# Mutations in an antibody Fv against a redoxin domain-containing protein

The target was a redoxin domain-containing protein from Flavobacteriia.

Target sequence: MQPTKLDKQLFLELIHDFENLRQWVYKGNKPAIIHFTAEWCAPCNEMRERLQKLAVEYNGAVEFYEVNVDEEEELAIEFGIVNIPSVLFIPEHGEPMMQPGPVAEQVLKGVIDKVLLELFRSAG

Starting antibody Fv, with residues numbered sequentially along each of VH and VL: VH: QVQLVQSGAEVKKPGASVKVSCKASGYTFTSHFIGWFRQAPGQGLEWIGDIAPKKGNANYNEIFKGKATMTADTSTNTAYMELSSLRSEDTAVYYCSRGLGRFIYSYWGQGTLVTVSS VL: DIQMTQRPDSLSASVGDRVTMSCKSSQSVNDGLIYDNRPTWYQQKPGQPPKLLIYWTSIRASGVPDRFSGSGSGTDFTFTISSLQPEDIATYYCQNQNPDSLTFGQGTKVEIK

This is the structural model for those sequences.
């Protein structure tokens, strides 16, 4: 399963309208992950493979996106992308989290399960 | 080549209003916030607010709420900032600037001197 | 409101000197993204509008010479000119990224001895 490639316009439509809003207002109805990457980025190849596997495993419970930072300079500036790969974790509600650098598969699954999908919540 | 061209200098009496214009060219006007700033003589920069030209969403520094009004005209690619109930301490150079990303202001107008004196 | 305090208010240095100034925010900035306390630095030469130099704490804007750099985390940020040039005579301002209220430091004026 291939992640959806975001250009600026699709980002504004599906994720957040940063042209009109100063504060984060997520437009999606389920959690999402955005992989900031580039063609020249060797560690990004492993990240793509991990994310493709997880996209199949989670069967649409989480949206998976990719941004090519060489093609989408404004998005890279918007999020201060200095290092690639970088991964943006977007919960359905609340503020997103950016993790610079490669992320191991078990860490990705942990964030998806515990933070994005909240599958293992304790009763208080 | 992004350009922001502001209206000319103004001299006003206390209690009057002033409306400064900022005409944008060289980019898609509706795709970027326009920020407004002022700088009193010999002083630092103050943020007045910013506006998203497409929908007209404006965000104001708390100290300028009720005093400043920002608008944008997408048919002429021009942003406006009106300051009411002028006082002598409102004497300053007023700047517009185009936003780039999260509150990054990359291109600036030449400035508009507003002098408030009796 | 978040205050940005710059130090020193002014400095004098010789051409070629390393110049360092600081910017301290009164509290951490929360802008709805995971990057926090990510100030912008501007240069303003006499009689001119401000010019963007550094954004997101440490990223140089396009066309800005390598001698300008920024660093820091939390509430404490630093701007450095590695080798002062005559054309660097200016006042330098830091700016927070708080979406509720953008504020500037009072500025650090740099002069040549």
């Amino acid at each position: 399963m291939q992640p959806t490639k975001l250009d600026k316009q699709l980002f504004l439509e599906l994720i957040h309208d940063f042209e009109n809003l100063r504060q984060w207002v997520y437009k999606g109805n389920k959690p999402a992950i955005i992989h900031f990457t580039a063609e020249w980025c060797a560690p990004c190849n492993e990240m793509r493979e991990r994310l493709q596997k997880l996209a199949v495993e989670y069967n649409g419970a989480v949206e998976f996106y990719e941004v090519n930072v060489d093609e989408e300079e404004e998005l890279a500036i918007e999020f201060g992308i200095v290092n690639i790969p970088s991964v943006l974790f977007i919960p359905e509600h609340g503020e997103p989290m950016m993790q610079p650098g490669p992320v191991a598969e078990q860490v990705l699954k942990g964030v998806i399960d515990k933070v994005l999908l909240e599958l293992f919540r304790s009763a208080g | 080549q992004v350009q922001l061209v502001q209206s000319g200098a103004e001299v006003k009496k206390p209690g009057a209003s002033v409306k400064v214009s900022c005409k944008a060219s060289g980019y898609t006007f509706t795709s970027h916030f326009i920020g407004w700033f002022r700088q009193a003589p010999g002083q630092g920069l103050e943020w007045i607010g910013d506006i998203a030209p497409k929908k007209g969403n404006a965000n104001y520094n708390e100290i300028f709420k009720g005093k400043a009004t920002m608008t944008a005209d997408t048919s002429t690619n021009t942003a406006y900032m009106e300051l009411s109930s002028l006082r002598s301490e409102d004497t300053a150079v007023y700047y517009c600037s185009r936003g780039l990303g999260r509150f990054i202001y990359s291109y600036w107008g030449q400035g508009t001197l507003v002098t408030v004196s009796s | 409101d978040i205050q940005m305090t710059q130090r020193p208010d002014s400095l004098s240095a010789s051409v070629g000197d390393r110049v360092t100034m600081s910017c301290k925010s009164s509290q951490s900035v929360n802008d709805g993204l995971i990057y926090d306390n990510r100030p912008t630095w501007y240069q303003q030469k006499p009689g001119q509008p401000p010019k963007l130099l550094i954004y997101w704490t440490s990223i140089r804007a396009s066309g800005v010479p390598d001698r300008f750099s920024g660093s820091g985390s939390g509430t404490d940020f630093t701007f450095t000119i590695s080798s002062l040039q005559p054309e660097d005579i200016a006042t330098y301002y830091c700016q927070n990224q708080n979406p509720d209220s953008l504020t500037f430091g009072q500025g650090t004026k740099v002069e040549i001895k």

All structures and binding results reported here were computed by a model; none was measured in an experiment.

## VH S31T

The S31T mutation, in CDR-H1 of VH, was made in the starting design, which served as the first parent. Predicted binding was about the same, so the parent was kept. In the parent, the S31 side chain hydrogen-bonded to target E19. In the mutant, T31 packed against E19 instead. Threonine keeps serine's hydroxyl and adds only a methyl group, and a change that small may explain why swapping one contact for the other made little difference.

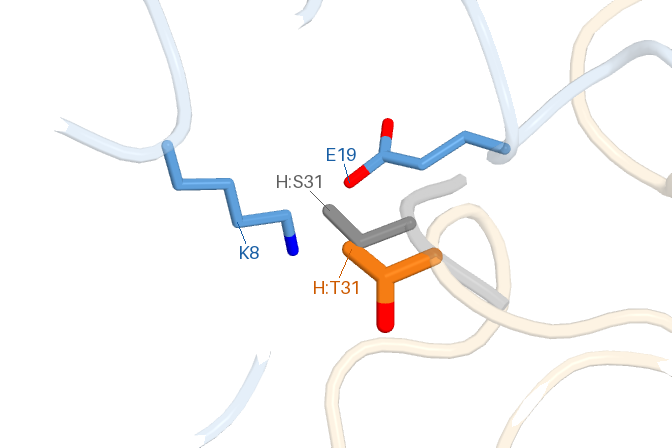
VH S31T beside target residues K8 and E19, with the old side chain in gray, the new one in orange and the target in blue. Here and below, any dashes link polar atoms that lie close in one sampled model; the description keeps to bonds found in a majority of the models.

## VH F33M

F33M, also in CDR-H1, replaced an aromatic residue with a flexible aliphatic one in the starting design. Predicted binding was far weaker, and the mutation was not carried forward. F33 had packed against four consecutive target residues, E19, N20, L21 and R22. The model gave no reliable placement for the mutant, so the contacts of M33 cannot be read. Methionine is also hydrophobic, so the loss probably reflects the missing aromatic ring rather than a lack of greasy surface.

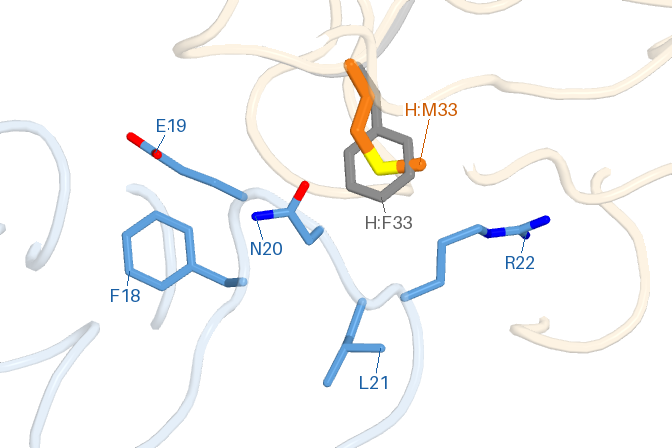
VH F33M laid onto the parent's pose, near target residues F18, E19, N20, L21 and R22.

## VH D50L

D50L, in CDR-H2, exchanged an acidic side chain for a hydrophobic one, again in the starting design. The mutant came out far behind in the prediction, and the parent stayed in place. D50 had formed a salt bridge with target R22. No dependable pose was obtained for the mutant, so what L50 would touch is unknown. The likely reason for the drop is charge: leucine cannot pair with the positive side chain of R22.

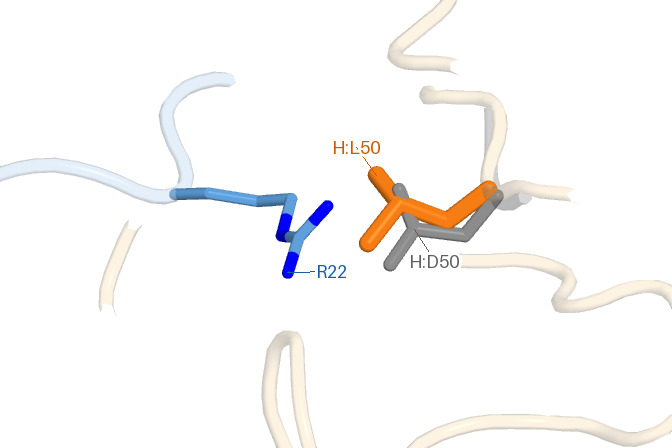
VH D50L laid onto the parent's pose, near target residue R22.

## VH N59I

At the far end of CDR-H2, N59I put a branched hydrophobic side chain in place of a polar one in the starting design. Predicted binding was weaker, and the mutation was dropped. Both N59 and I59 packed against target R22, so the contact itself survived. The mutant even gained packing between VL I34 and target W24. The listed contacts therefore do not account for the loss. One possibility is that isoleucine, having no polar group, is a poorer neighbor for a charged arginine.

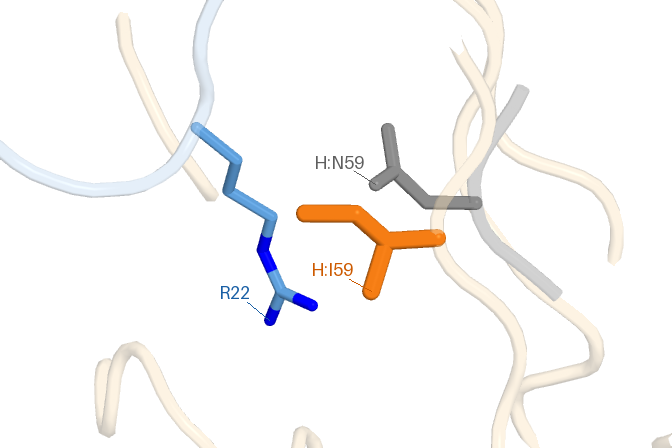
VH N59I beside target residue R22.

## VL P99G

P99G, in CDR-L3 of VL, replaced a rigid residue with the smallest and most flexible one. This mutant came out ahead of the starting design in the prediction and became the new parent. P99 had made a hydrogen bond to target R22 through its own backbone, and G99 held no steady contact with the target. The neighboring VL residue D100, however, now packed against R22. Bringing an acidic residue up to a basic one may have more than repaid the lost hydrogen bond.

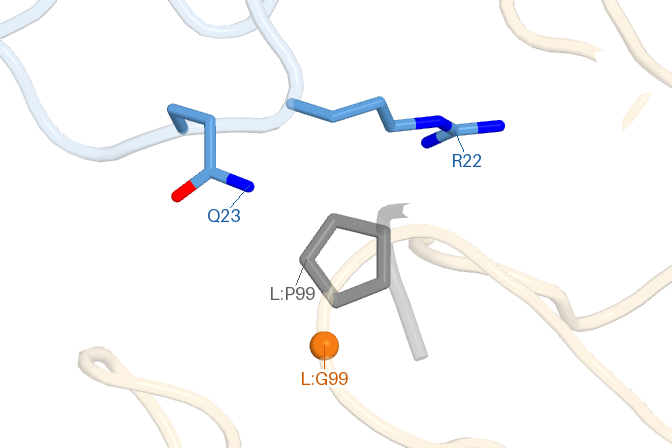
VL P99G near target residues R22 and Q23.

## VH G99E

G99E, in CDR-H3, added a long acidic side chain to the parent carrying VL P99G. Predicted binding was stronger again, and the double mutant became the parent. G99 had no steady contact with the target, whereas E99 formed a salt bridge with R22. The gain probably comes from that added charge pairing: R22 was already bridged by VH D50, and it appears to have had room for a second acidic partner.

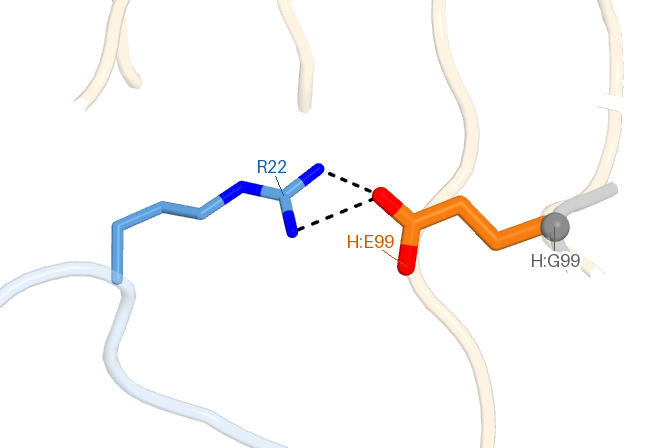
VH G99E near target residue R22.

## VL G32L

G32L, in CDR-L1, gave a bare backbone position a sizeable hydrophobic side chain in the parent carrying VL P99G and VH G99E. The prediction put the mutant level with that parent, which was retained. G32 had made only slight contact with target residues E95, P96, M97 and M98. In the mutant, the backbone of L32 hydrogen-bonded to the backbone of M98. Since that bond does not involve the new side chain, the leucine itself perhaps added little.

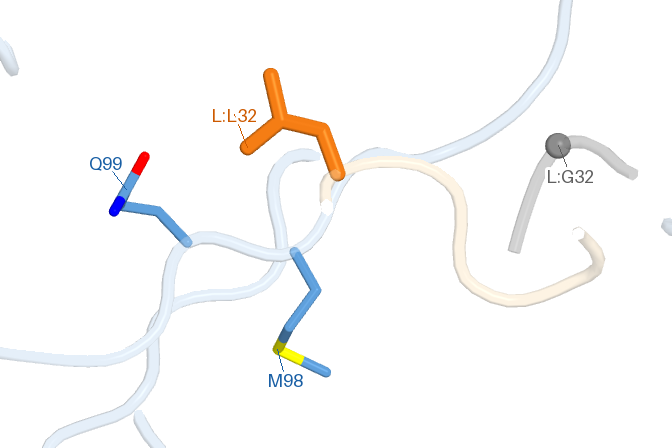
VL G32L near target residues M98 and Q99, with the parent binder laid onto the mutant's pose.

## VL V29I

V29I, elsewhere in CDR-L1, lengthened a hydrophobic side chain by one carbon in the same parent. Predicted binding hardly moved, and the parent was unchanged. Neither V29 nor I29 held a steady contact with the target. A small, conservative change made away from the interface would be expected to have little effect.

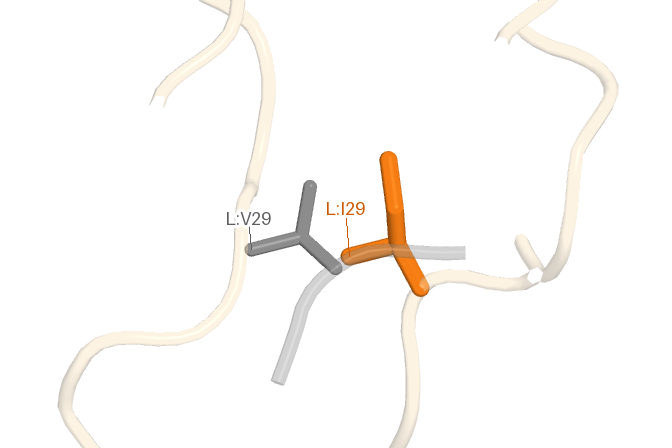
VL V29I, with no target residue close enough to be drawn.

## VH N57D

N57D, in CDR-H2, turned a neutral amide into an acid, still in the parent carrying VL P99G and VH G99E. The mutant and the parent were predicted to bind about equally well, and the mutation was not adopted. The side chain of N57 had hydrogen-bonded to the backbone of target N20, while D57 made only marginal contact with the same residue. That hydrogen bond therefore seems to contribute modestly, although the contacts do not show what, if anything, made up for its loss.

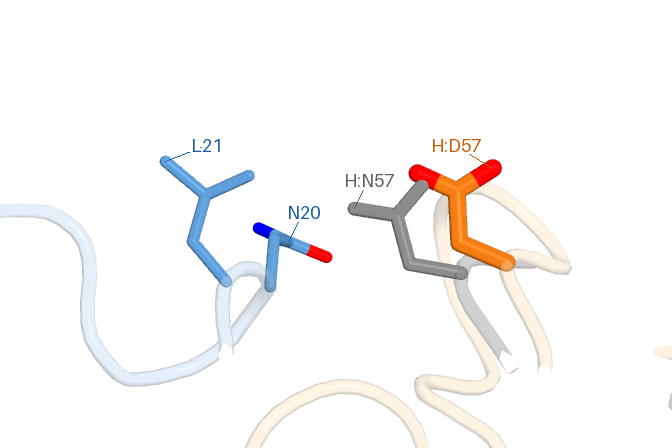
VH N57D near target residues N20 and L21.

## VH S31T/Y105F with VL G32L

Three mutations were combined in the same parent: S31T in CDR-H1, Y105F in CDR-H3 and G32L in CDR-L1. The triple mutant came out ahead in the prediction and became the parent. T31 packed against target E19, which S31 had only grazed in this parent. Y105 had hydrogen-bonded to target R22, and F105, lacking the hydroxyl, kept just a slight contact there. L32 lay lightly against P96, M97 and M98, much as G32 had.

The gain cannot be assigned to any one mutation. S31T alone had been neutral in the starting design, and G32L alone had been neutral in this very parent. Y105F was not tested by itself, and its visible effect was a lost hydrogen bond. The contacts leave the source of the improvement open.

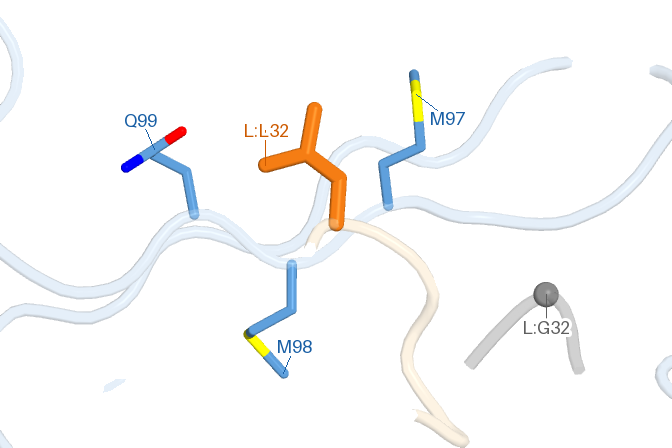
VL G32L from the triple mutant near target residues M97, M98 and Q99, with the parent binder laid onto the mutant's pose.

## VL L32M

L32M exchanged one hydrophobic side chain for another at the CDR-L1 position just changed, in the parent that now carried all five adopted mutations. Predicted binding was about the same, and L32 was kept. The contacts looked fuller in the mutant: M32 packed against target M97, its backbone hydrogen-bonded to the backbone of M98, and VL D100 packed against Q23. None of this translated into a predicted gain. Leucine and methionine are similar in size and polarity, which may be why they were interchangeable here.

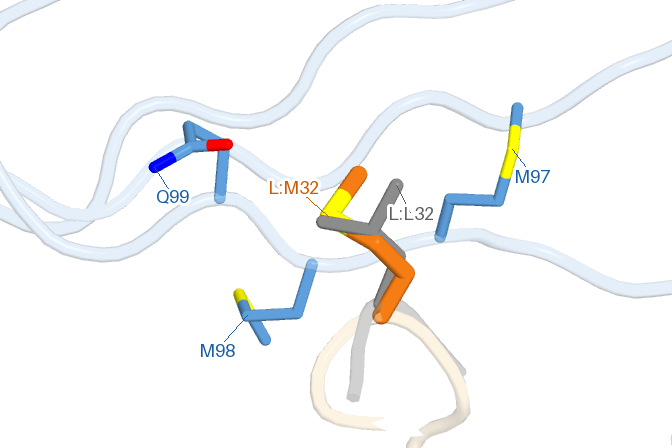
VL L32M near target residues M97, M98 and Q99.

## VH F33T

F33T returned to the CDR-H1 aromatic position, this time with a small, partly polar side chain and in the five-mutation parent. Predicted binding was weaker, and the parent was retained. F33 still packed against E19, N20, L21 and R22 in this parent. T33 made only light contact with E19 and R22 and lost the other two residues. Threonine is probably too small to cover the surface that the phenylalanine ring had filled.

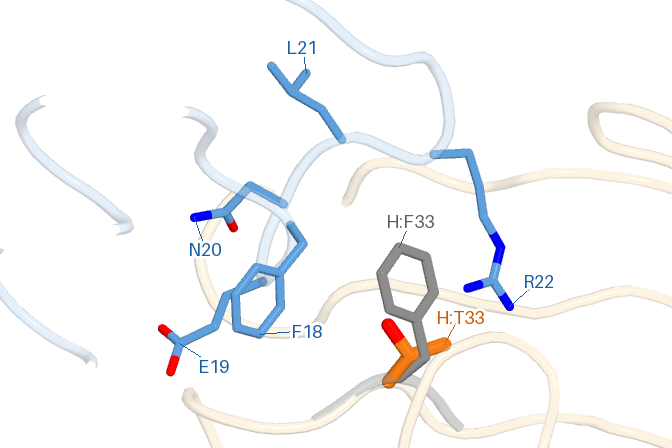
VH F33T near target residues F18, E19, N20, L21 and R22.

## VH L100I

L100I, in CDR-H3, swapped leucine for its isomer in the same parent. The prediction showed no meaningful change, and L100 stayed. Both side chains packed against target I77. On the VL side, I59 gained packing on G80 while I34 lost its packing on M98. With size and hydrophobicity conserved, the central contact was preserved, which fits the neutral result.

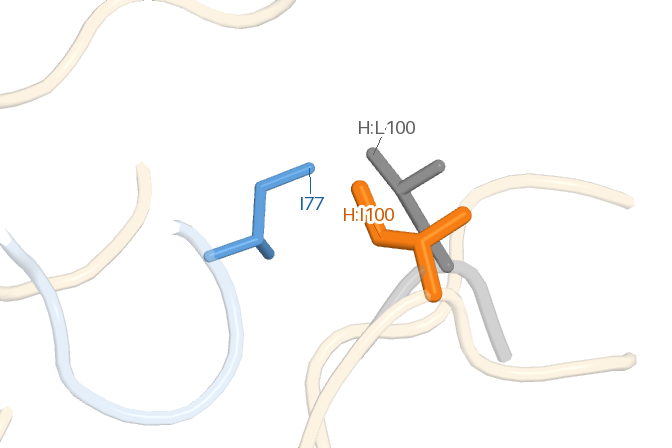
VH L100I near target residue I77.

## VH F33A/L100E with VL L32T

This triple mutant of the same parent cut F33 back to alanine, made L100 acidic and replaced VL L32 with threonine. It came out far behind in the prediction, and none of the three mutations was carried forward. In the parent, F33 packed against E19, N20, L21 and R22, L100 packed against I77, and L32 lightly touched P96, M97 and M98. The mutant had no trustworthy pose, so its contacts cannot be described.

The separate contributions are unresolved. Losing the F33 ring is a plausible part of the damage, since both other replacements at that position also weakened predicted binding, but L100E and L32T were not tested alone.

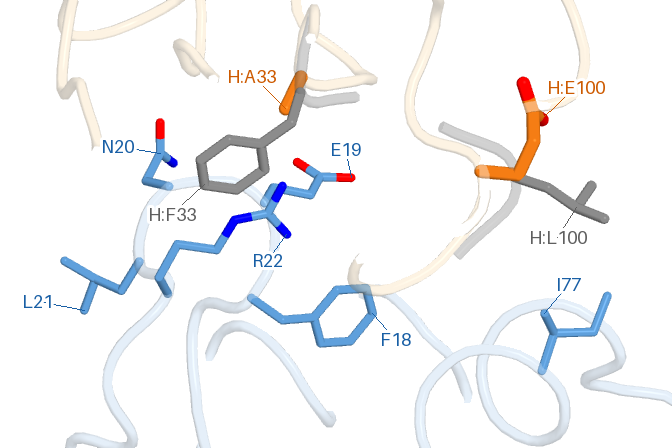
VH F33A and L100E laid onto the parent's pose, near target residues F18, E19, N20, L21, R22 and I77.

## VL Y55L

Y55L, at a VL framework position next to CDR-L2, removed an aromatic ring from the same parent. Predicted binding stayed about level, and the parent was kept. Y55 had packed against target I77, and L55 held no steady contact. Its neighbor W56 lost the hydrogen bond from its side chain to the backbone of I77 but packed against I77 and V82 instead. VH R102 also lost its packing on R22. The new W56 packing may have offset these losses.

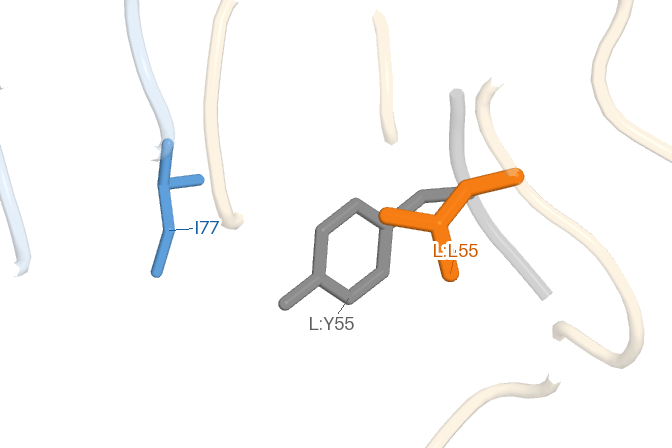
VL Y55L near target residue I77.

## Final design

The overall best design was the parent established by the triple mutation S31T/Y105F with G32L. It carried S31T, G99E and Y105F in VH and G32L and P99G in VL, and its predicted binding was far stronger than that of the starting design.

Final sequence: VH: QVQLVQSGAEVKKPGASVKVSCKASGYTFTTHFIGWFRQAPGQGLEWIGDIAPKKGNANYNEIFKGKATMTADTSTNTAYMELSSLRSEDTAVYYCSRELGRFIFSYWGQGTLVTVSS VL: DIQMTQRPDSLSASVGDRVTMSCKSSQSVNDLLIYDNRPTWYQQKPGQPPKLLIYWTSIRASGVPDRFSGSGSGTDFTFTISSLQPEDIATYYCQNQNGDSLTFGQGTKVEIK

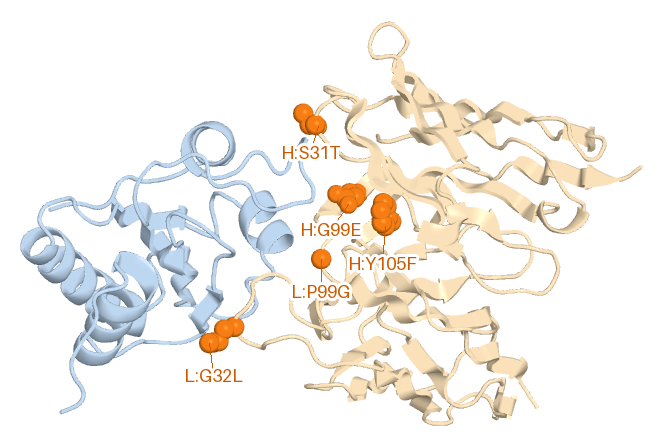
The whole final complex, with the target in pale blue, the binder in pale orange and the side chains that differ from the starting design as orange spheres.

## What this target wants from a binder

The predictions centered on target R22, a basic residue that favored acidic partners. D50 in CDR-H2 and E99 in CDR-H3 both formed salt bridges with it. Replacing D50 with leucine was severely costly, and introducing E99 helped. Acidic residues need careful placement, however, because E99 also sat close to the like-charged E78.

Position 33 in CDR-H1 favored a large aromatic side chain that could cover E19 through R22. Methionine and threonine both weakened predicted binding, and alanine appeared only in a combination that fared far worse. At position 59 in CDR-H2, asparagine was preferred to isoleucine beside R22.

Near I77, CDR-H3 position 100 accepted either leucine or isoleucine, so a medium-sized hydrophobic residue is a sensible choice. An acid there is suspect but was not tested alone. In CDR-L3, glycine was favored over proline at position 99, perhaps because D100 could then approach R22.

Other positions were more forgiving. VH S31T and N57D, VL V29I and Y55L, and the G32L and L32M changes in VL were all roughly neutral when tested singly. The benefit of combining S31T, Y105F and G32L belongs, for now, to the set as a whole.

The predictions therefore favor keeping the aromatic residue at VH 33 and the acids facing R22, preserving a hydrophobic contact with I77, and avoiding greasy replacements for the polar or charged residues around R22.